# Fitting a minibinder to the loops of a DsrE family protein

How do you hold on to a surface where oily side chains sit right beside charged ones? Covering a nonpolar group is usually favorable, but covering a charge or a backbone carbonyl strips away water that something else must replace. This site on a bacterial DsrE family protein poses both problems at once. One loop presents a proline and a phenylalanine, another carries lysines and acids, and a helical stretch near the N-terminus offers more nonpolar surface.

The target sequence: MPQFDRRAFLGTMALAGAAPIAATSAHAAVQSLQLADIKKEADTACVYHVDYGDHARFAQTLNNINNHYASYGADPFALQIVMVAHAGGIKFFLDNLNGTMWEKETLDPTLNEKIAALAKNGLKVYLCAYTFERNHVPKEKARDEAFIAFVPSGIATAGALQGKGFGYLKVG

The starting minibinder, 76 residues long: QEYYSYDEVDEALRDMYDHMSALRRRTGDEEVFREARRLFKRVFRRMRRHGASGEVSIDDIMSDDDLRLLARLLSQ

Here is the predicted structure of the unmutated complex.
Amino acid sequence: MPQFDRRAFLGTMALAGAAPIAATSAHAAVQSLQLADIKKEADTACVYHVDYGDHARFAQTLNNINNHYASYGADPFALQIVMVAHAGGIKFFLDNLNGTMWEKETLDPTLNEKIAALAKNGLKVYLCAYTFERNHVPKEKARDEAFIAFVPSGIATAGALQGKGFGYLKVG
Amino acid sequence: QEYYSYDEVDEALRDMYDHMSALRRRTGDEEVFREARRLFKRVFRRMRRHGASGEVSIDDIMSDDDLRLLARLLSQ
Repeated sequence: MPQFDRRAFLGTMALAGAAPIAATSAHAAVQSLQLADIKKEADTACVYHVDYGDHARFAQTLNNINNHYASYGADPFALQIVMVAHAGGIKFFLDNLNGTMWEKETLDPTLNEKIAALAKNGLKVYLCAYTFERNHVPKEKARDEAFIAFVPSGIATAGALQGKGFGYLKVG
Repeated sequence: QEYYSYDEVDEALRDMYDHMSALRRRTGDEEVFREARRLFKRVFRRMRRHGASGEVSIDDIMSDDDLRLLARLLSQ
């Protein structure tokens, strides 16, 4: 076997994971995806449908997703979870609510930490672009996170993913 | 034997999987992606089995054949 520097291995894995993404994206804004861009990549795949703005229900949704990952040993190749958010569900993914129909509400910042922890398990969040347009919410208000992307229509995406082998779940 | 942080290797594996998924979307190369998925699936499962101490050794999670395959896939 040719000599292998194990320190270089970790660096090689990190560079390979980062470099092509940096070359193809400005990373200045949340990416937009089409339905064809979303594929089943694990043995089991599920879509969680979030169209509600109630903080307690959303927190319960995050807890259920956490337990769901734990039941599969937090293995991203055994379980793939995506969330589709539209209607009132988009507010949990905004930097702030100023200038929106929710501007008098207060976002619970502890939910952001829970979402980030789920993203480490592979959670992807798809925001309905049509909801932003209809409610006059600038897309720039969406949190700039790698695990968040826009889809043209949330409900159409949730429906079509079932045809791609995603199981449908709505908490509550 | 050299040991790495479990969390660092786990994050690197997930980043690489996201990279291969993005490459699949751009190129449409399903065969390369299937090979990548099988490799990362094997490595990830071994890592969870061997990482109880919070550290992992590359020798425990990747065979010489796995390392050669990884190098080939990264050259795509």

Every structure and binding effect described here is a computational prediction, with no measurement behind it.

In the starting model, binder helices 1 and 2 meet the target loop containing P76 and F77 and the charged stretch from target D37 to D43. Binder helix 3 and some binder loop residues lie against the target's N-terminal region. Each variant is made from the baseline, meaning the best design so far, and is compared with it. All changes are in the binder.

## The target's F77 loop and N-terminal region

The first variant combines M16Y and Y17I in helix 1, and it is predicted to bind about as well as the starting design. Binder M16 originally rests against target M13, and binder Y17 against target F77. The changes add a ring at one position and remove one at the next, but the variant cannot be placed reliably on the target, so its contacts are unknown. The effects could be small or could cancel, and neither change is kept.

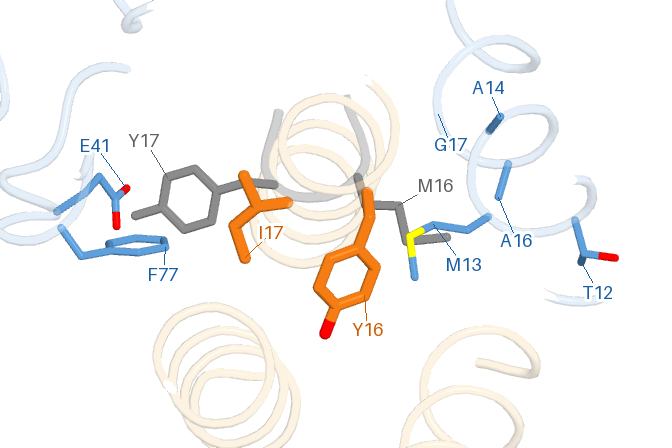
M16Y and Y17I, with old side chains in gray, new ones in orange, and target residues including M13, E41 and F77 in blue. These views use one predicted model apiece and draw its polar contacts as dashes; the discussion ignores those that don't recur across predictions.

Pairing Y4L, in the binder's opening loop, with R37Q, in helix 2, gives worse predicted binding. In the baseline, binder Y4 lies along target R6, R7 and L10 and hydrogen-bonds to the backbone of those arginines. Binder R37 bonds to the backbone of target E41 and leans on target F77. Leucine has no hydroxyl, and glutamine is shorter than arginine and uncharged, so either change could be costly. With no dependable model of this complex, the cause stays open, and the baseline stands.

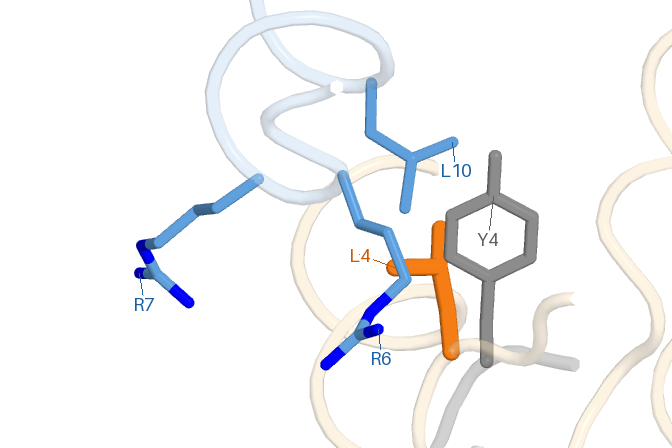
Y4L beside target R6, R7 and L10.

A variant with F44A in helix 2 and L67V in helix 3 is predicted to bind worse. Binder F44 covers target D75, P76 and F77, while binder L67 touches target F9. Both replacements are smaller, which suggests a loss of nonpolar contact. The new arrangement is uncertain, however, and the two effects cannot be separated. Both changes are dropped.

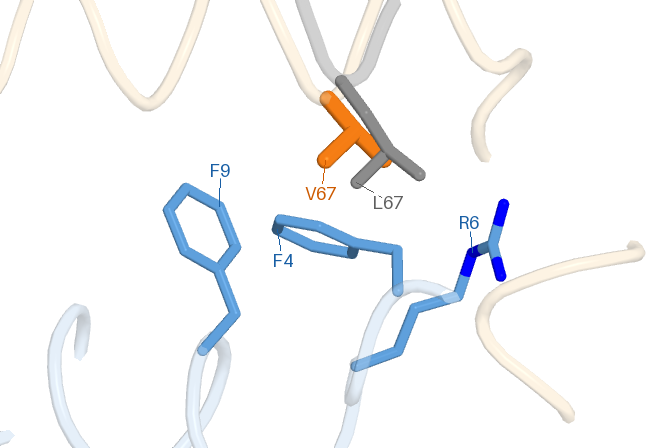
L67V with target F4, R6 and F9.

With F40L alone, in helix 2, the design is predicted to bind far better. Both the old ring and the new leucine contact target F77. Elsewhere, binder Y17 gains contact with target P76, and binder R24 loses its salt bridge to target E41. A plausible reading is that leucine keeps the patch nonpolar while taking up less room, letting the target loop settle more comfortably against the helices. F40L enters the baseline.

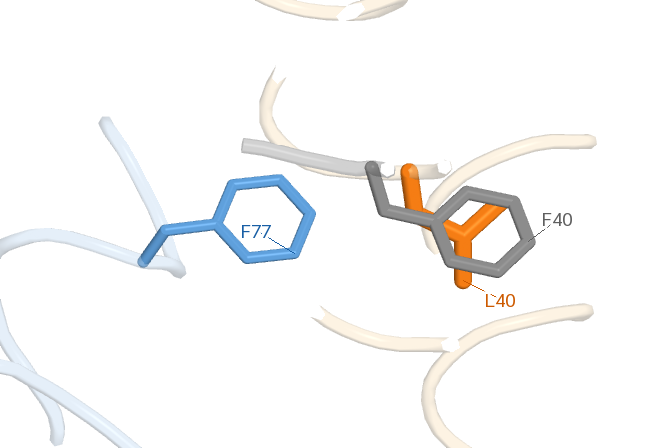
F40L next to target F77.

Changing L40A and R48E together, both in helix 2, makes predicted binding far worse. Baseline L40 touches target F77, while binder R48 only grazes target G73 and D75. Alanine may be too short to reach the ring, and glutamate may be repelled by target D75. No trustworthy placement emerges to test either idea, and the paired changes cannot show that alanine alone is at fault. The baseline keeps L40 and R48.

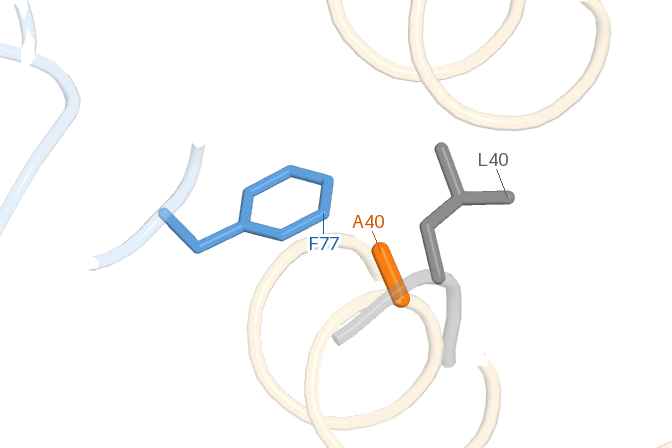
L40A next to target F77.

## The nonpolar face and its margins

E8Q, in helix 1, leaves predicted binding essentially unchanged. The glutamate has no consistent partner, and the glutamine just brushes target L10. Contacts also appear between binder H19 and target P20, and between binder A71 and target F4, without a net benefit. The charge at this position seems to matter little, and the change is not kept.

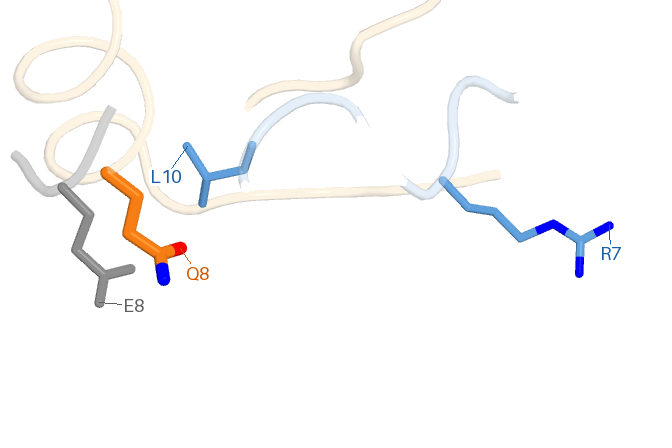
E8Q near target R7 and L10.

The combination of L13I in helix 1 and E55Y in a binder loop is predicted to bind better. Binder L13 has no regular contact with the target, whereas I13 reaches target F77. Isoleucine is the same size as leucine but branches closer to the backbone, which may present its carbons to the ring more effectively. Binder position 55 makes no lasting contact before or after. That makes I13 the easier explanation, but neither change is tested alone, and both are carried forward.

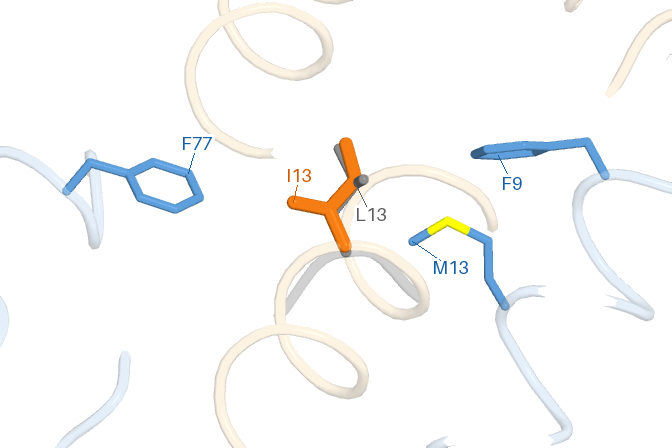
L13I with target F9, M13 and F77.

For E8A in helix 1, the prediction is about the same binding as the new baseline. Neither glutamate nor alanine holds a target contact. Together with the glutamine variant, this suggests a tolerant position at the margin of the interface. Binder E8 stays.

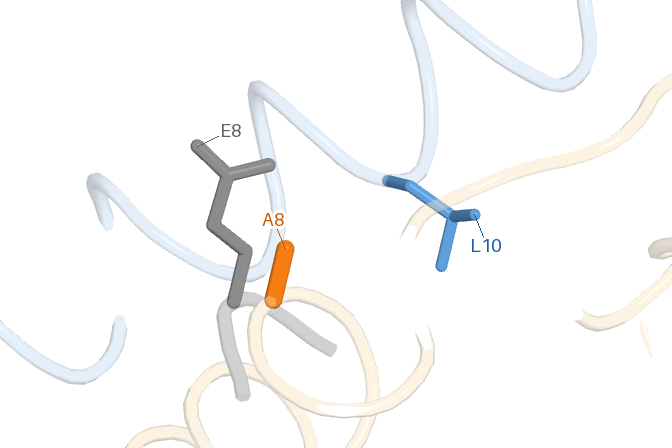
E8A near target L10.

L74N, in helix 3, makes no appreciable difference to predicted binding. Leucine and asparagine both sit against target T12. If this were a tightly buried nonpolar contact, a polar amide would probably carry a penalty, so the contact appears to contribute little. The baseline is unchanged.

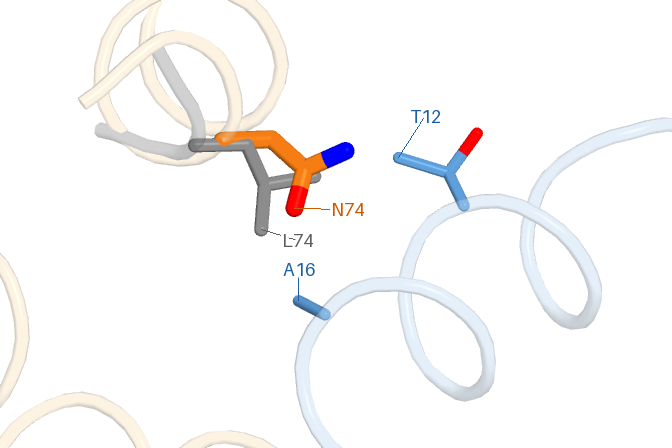
L74N beside target T12 and A16.

The F44K variant, altered in helix 2, is predicted to bind far worse. The binder's phenylalanine spreads across target D75, P76 and F77, and with lysine there the model finds no convincing arrangement. Lysine might seem a natural partner for target D75, but it cannot offer a broad, flat face to the proline and phenylalanine. Loss of that face is the likely cost, consistent with the earlier variant containing F44A. Binder F44 is retained.

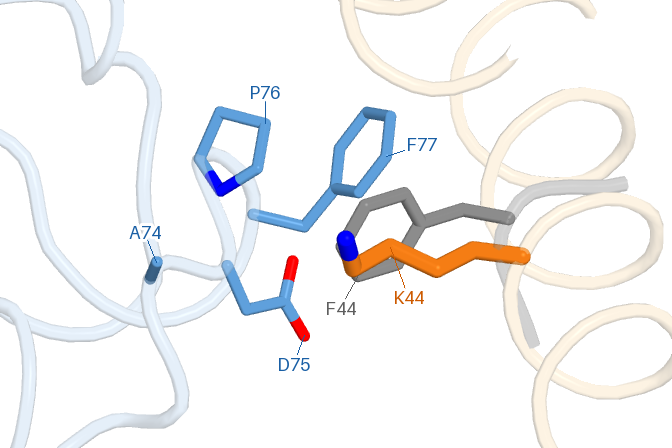
F44K with target A74, D75, P76 and F77.

## Helix 1 and the target's polar groups

Reversing a charge with R24E in helix 1 gives far worse predicted binding. Binder R24 lies close to the positive K39 of the target, so an acid looks attractive on paper. Yet the arginine also rests against that lysine and hydrogen-bonds to the backbone of target K40. Glutamate is shorter and cannot donate such a bond, which may outweigh any gain from opposite charges, although the variant's geometry is too uncertain to confirm this. Binder R24 stays.

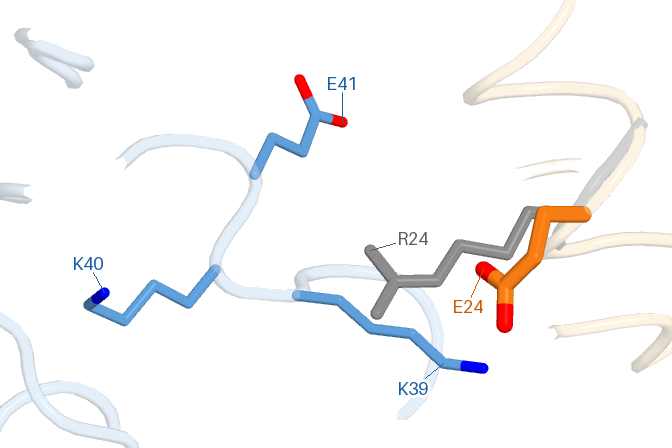
R24E, with the variant laid onto the earlier design's pose, beside target K39, K40 and E41.

With Y17W in helix 1, the design is predicted to bind worse. The tyrosine hydrogen-bonds to the backbone of target E41 while touching target P76 and F77. Tryptophan still contacts target E41 and F77 but loses the hydrogen bond and the proline. New contacts from binder D15 to target G17 and from binder L67 to target F9 do not compensate. The larger ring probably fits less well between the two target loops, and it is not adopted.

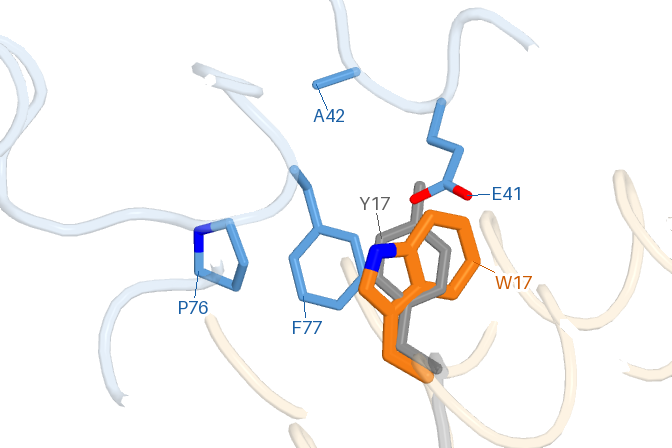
Y17W among target E41, A42, P76 and F77.

R14E, also in helix 1, is predicted to bind far worse. The arginine hydrogen-bonds to the backbone of target A74 and N121 and lies against target P76, while the glutamate keeps no stable contact. The binder shifts, losing the salt bridge from its D18 to target K124 and the contact from its Y17 to target P76. Binder Y17 also trades its backbone bond at target E41 for another hydrogen bond to that residue, and binder R24 gains a salt bridge there. The arginine at binder position 14 thus appears to hold the helix in register, and it is kept.

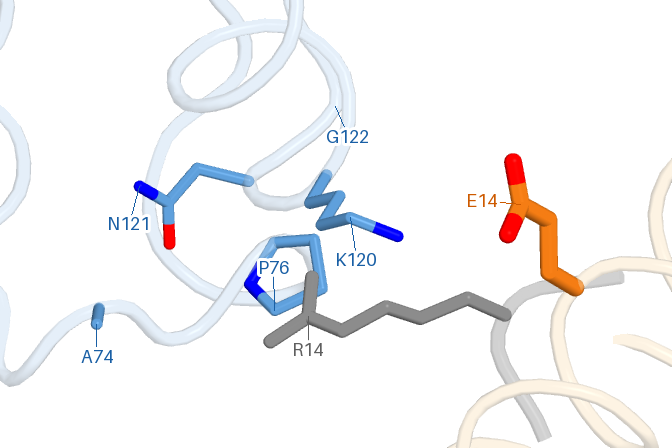
R14E with target A74, P76, K120, N121 and G122.

## In and around the two-helix face

R42L, in helix 2, yields a design predicted to bind better. Neither arginine nor leucine has a persistent target contact. The binder's position on the target shifts, but the contacts do not explain the gain. An indirect effect through the binder's own packing or overall charge is possible. R42L joins the baseline.

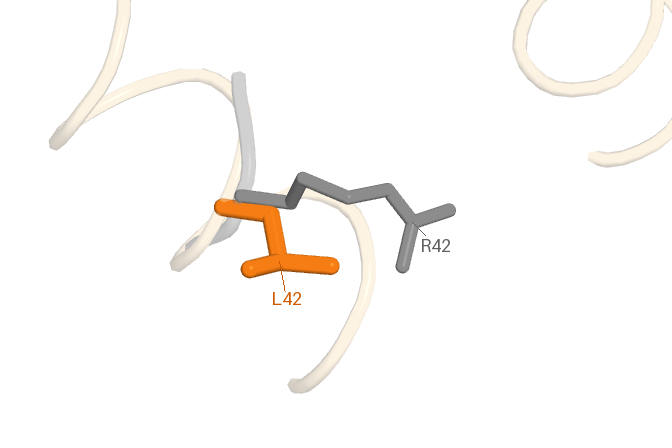
R42L, with no target residue close enough to be drawn.

Predicted binding holds level with H19Y in helix 1. The histidine has no settled contact in this baseline, whereas tyrosine reaches target A16 and P20. Binder I58 and D59 also pick up contacts with target L10 and R6, respectively. As with E8Q, extra contact with the target's N-terminal region brings no evident reward, and the change is left out.

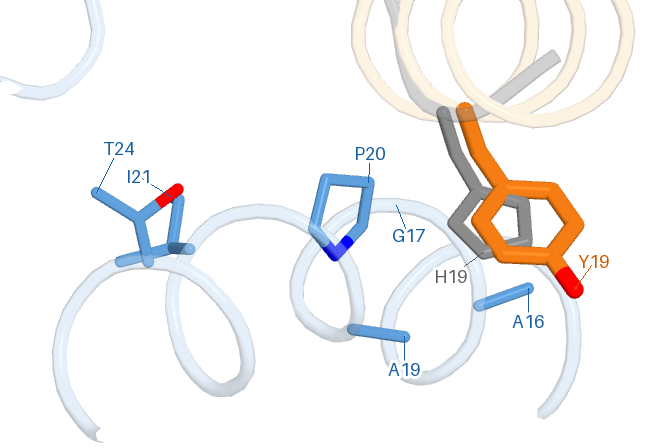
H19Y near target A16, G17, A19, P20, I21 and T24.

A variant carrying Y17F in helix 1 and R48K in helix 2 is predicted to bind much like the baseline. Phenylalanine gives up the hydrogen bond to the backbone of target E41 but still touches target E41, P76 and F77. Lysine only skims target G73, where the arginine bonds to the backbone, and the binder moves as well. Unless the changes offset each other, both hydrogen bonds seem dispensable, which would point to shape as tryptophan's problem at binder position 17. Neither change is carried forward.

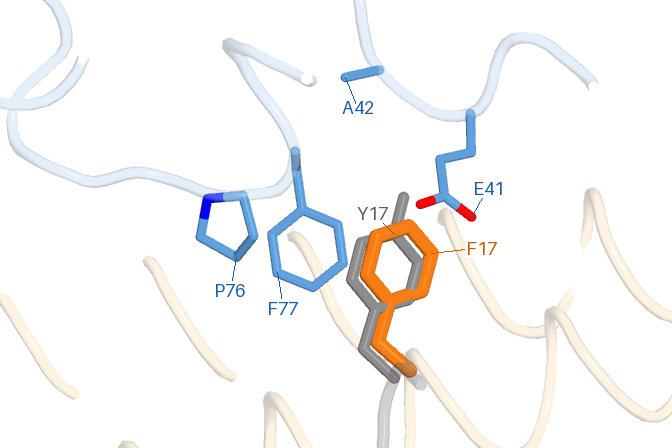
Y17F among target E41, A42, P76 and F77.

Introducing R37F in helix 2 makes predicted binding far worse. The arginine hydrogen-bonds to the backbone of target E41 and F77, forms a salt bridge with target D43 and lies against target F77. Phenylalanine touches target A42 and F77 but supplies none of the polar links. Binder R14 also swaps its backbone bond from target N121 to K120, and binder Y17 loses target P76. Arginine probably suits this spot because it ties into both target loops at once, and it stays.

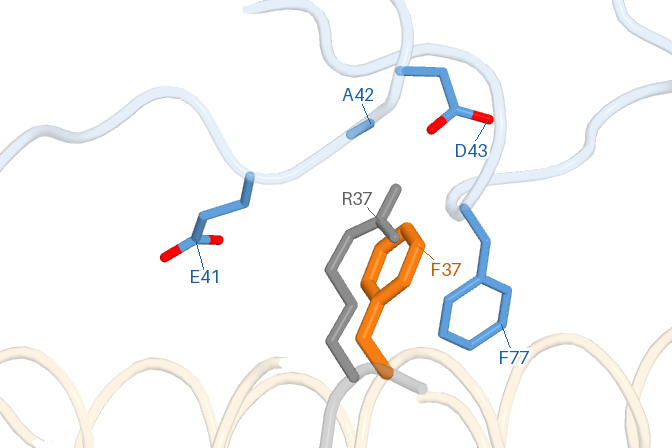
R37F with target E41, A42, D43 and F77.

M62L, in the loop before helix 3, is predicted to bind about the same. Neither side chain keeps up a contact with the target. The modelled binder shifts, so movement alone is evidently no sign of gain or loss. The change is not kept.

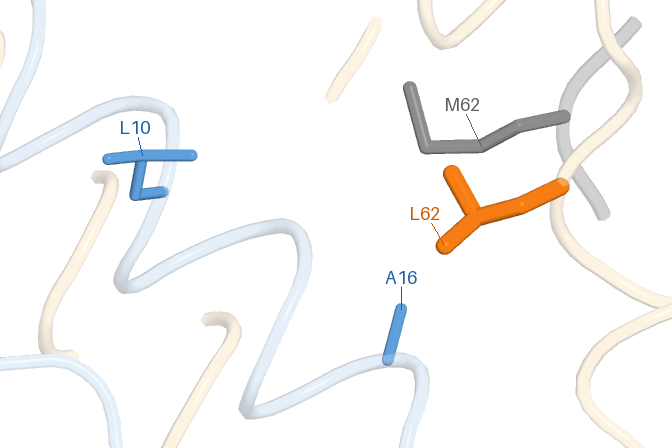
M62L with target L10 and A16.

## The interface as a whole

The best design carries L13I, F40L, R42L and E55Y. It is predicted to bind far better than the start, and its interface is modelled with confidence.

Its sequence: QEYYSYDEVDEAIRDMYDHMSALRRRTGDEEVFREARRLLKLVFRRMRRHGASGYVSIDDIMSDDDLRLLARLLSQ

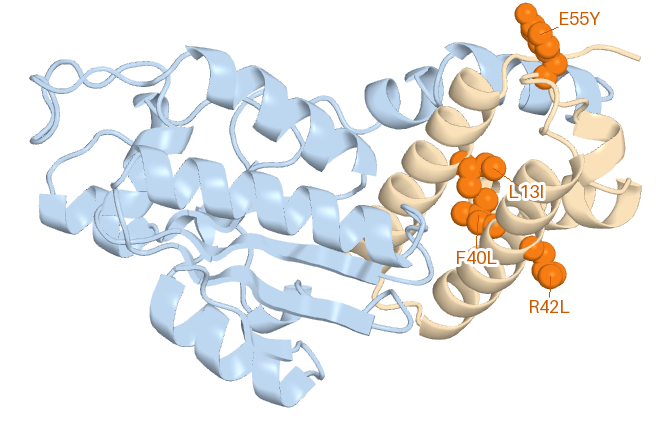
The whole final complex, with the target in pale blue, the binder in pale orange, and side chains that differ from the start as orange spheres.

The predictions favor a well-fitted nonpolar cradle for target P76 and F77, built from binder I13, Y17, L40 and F44. Fit seems to count for more than bulk. Binder position 40 does much better with leucine than phenylalanine, position 44 favors its aromatic ring, and position 17 prefers tyrosine to tryptophan, with phenylalanine apparently tolerated. Isoleucine at binder position 13 is supported only in company with Y55.

Around that cradle, the predictions favor arginines at binder positions 14, 24 and 37, long side chains able to donate hydrogen bonds to the target's backbone, as R14 and R37 do in the final model. Salt bridges from binder D18, E30 and K41 to target K124, K39 and D43, respectively, line the rim, though none is tested directly. Leucine is also favored at binder position 42, for reasons the contacts do not reveal.

Extra contacts with the target's N-terminal region are predicted to add little. The moves to avoid, on these predictions, are putting a charge in place of binder F44, trading the polar links of binder R37 for a plain ring, and turning binder R14 or R24 into an acid, even with a target lysine close by.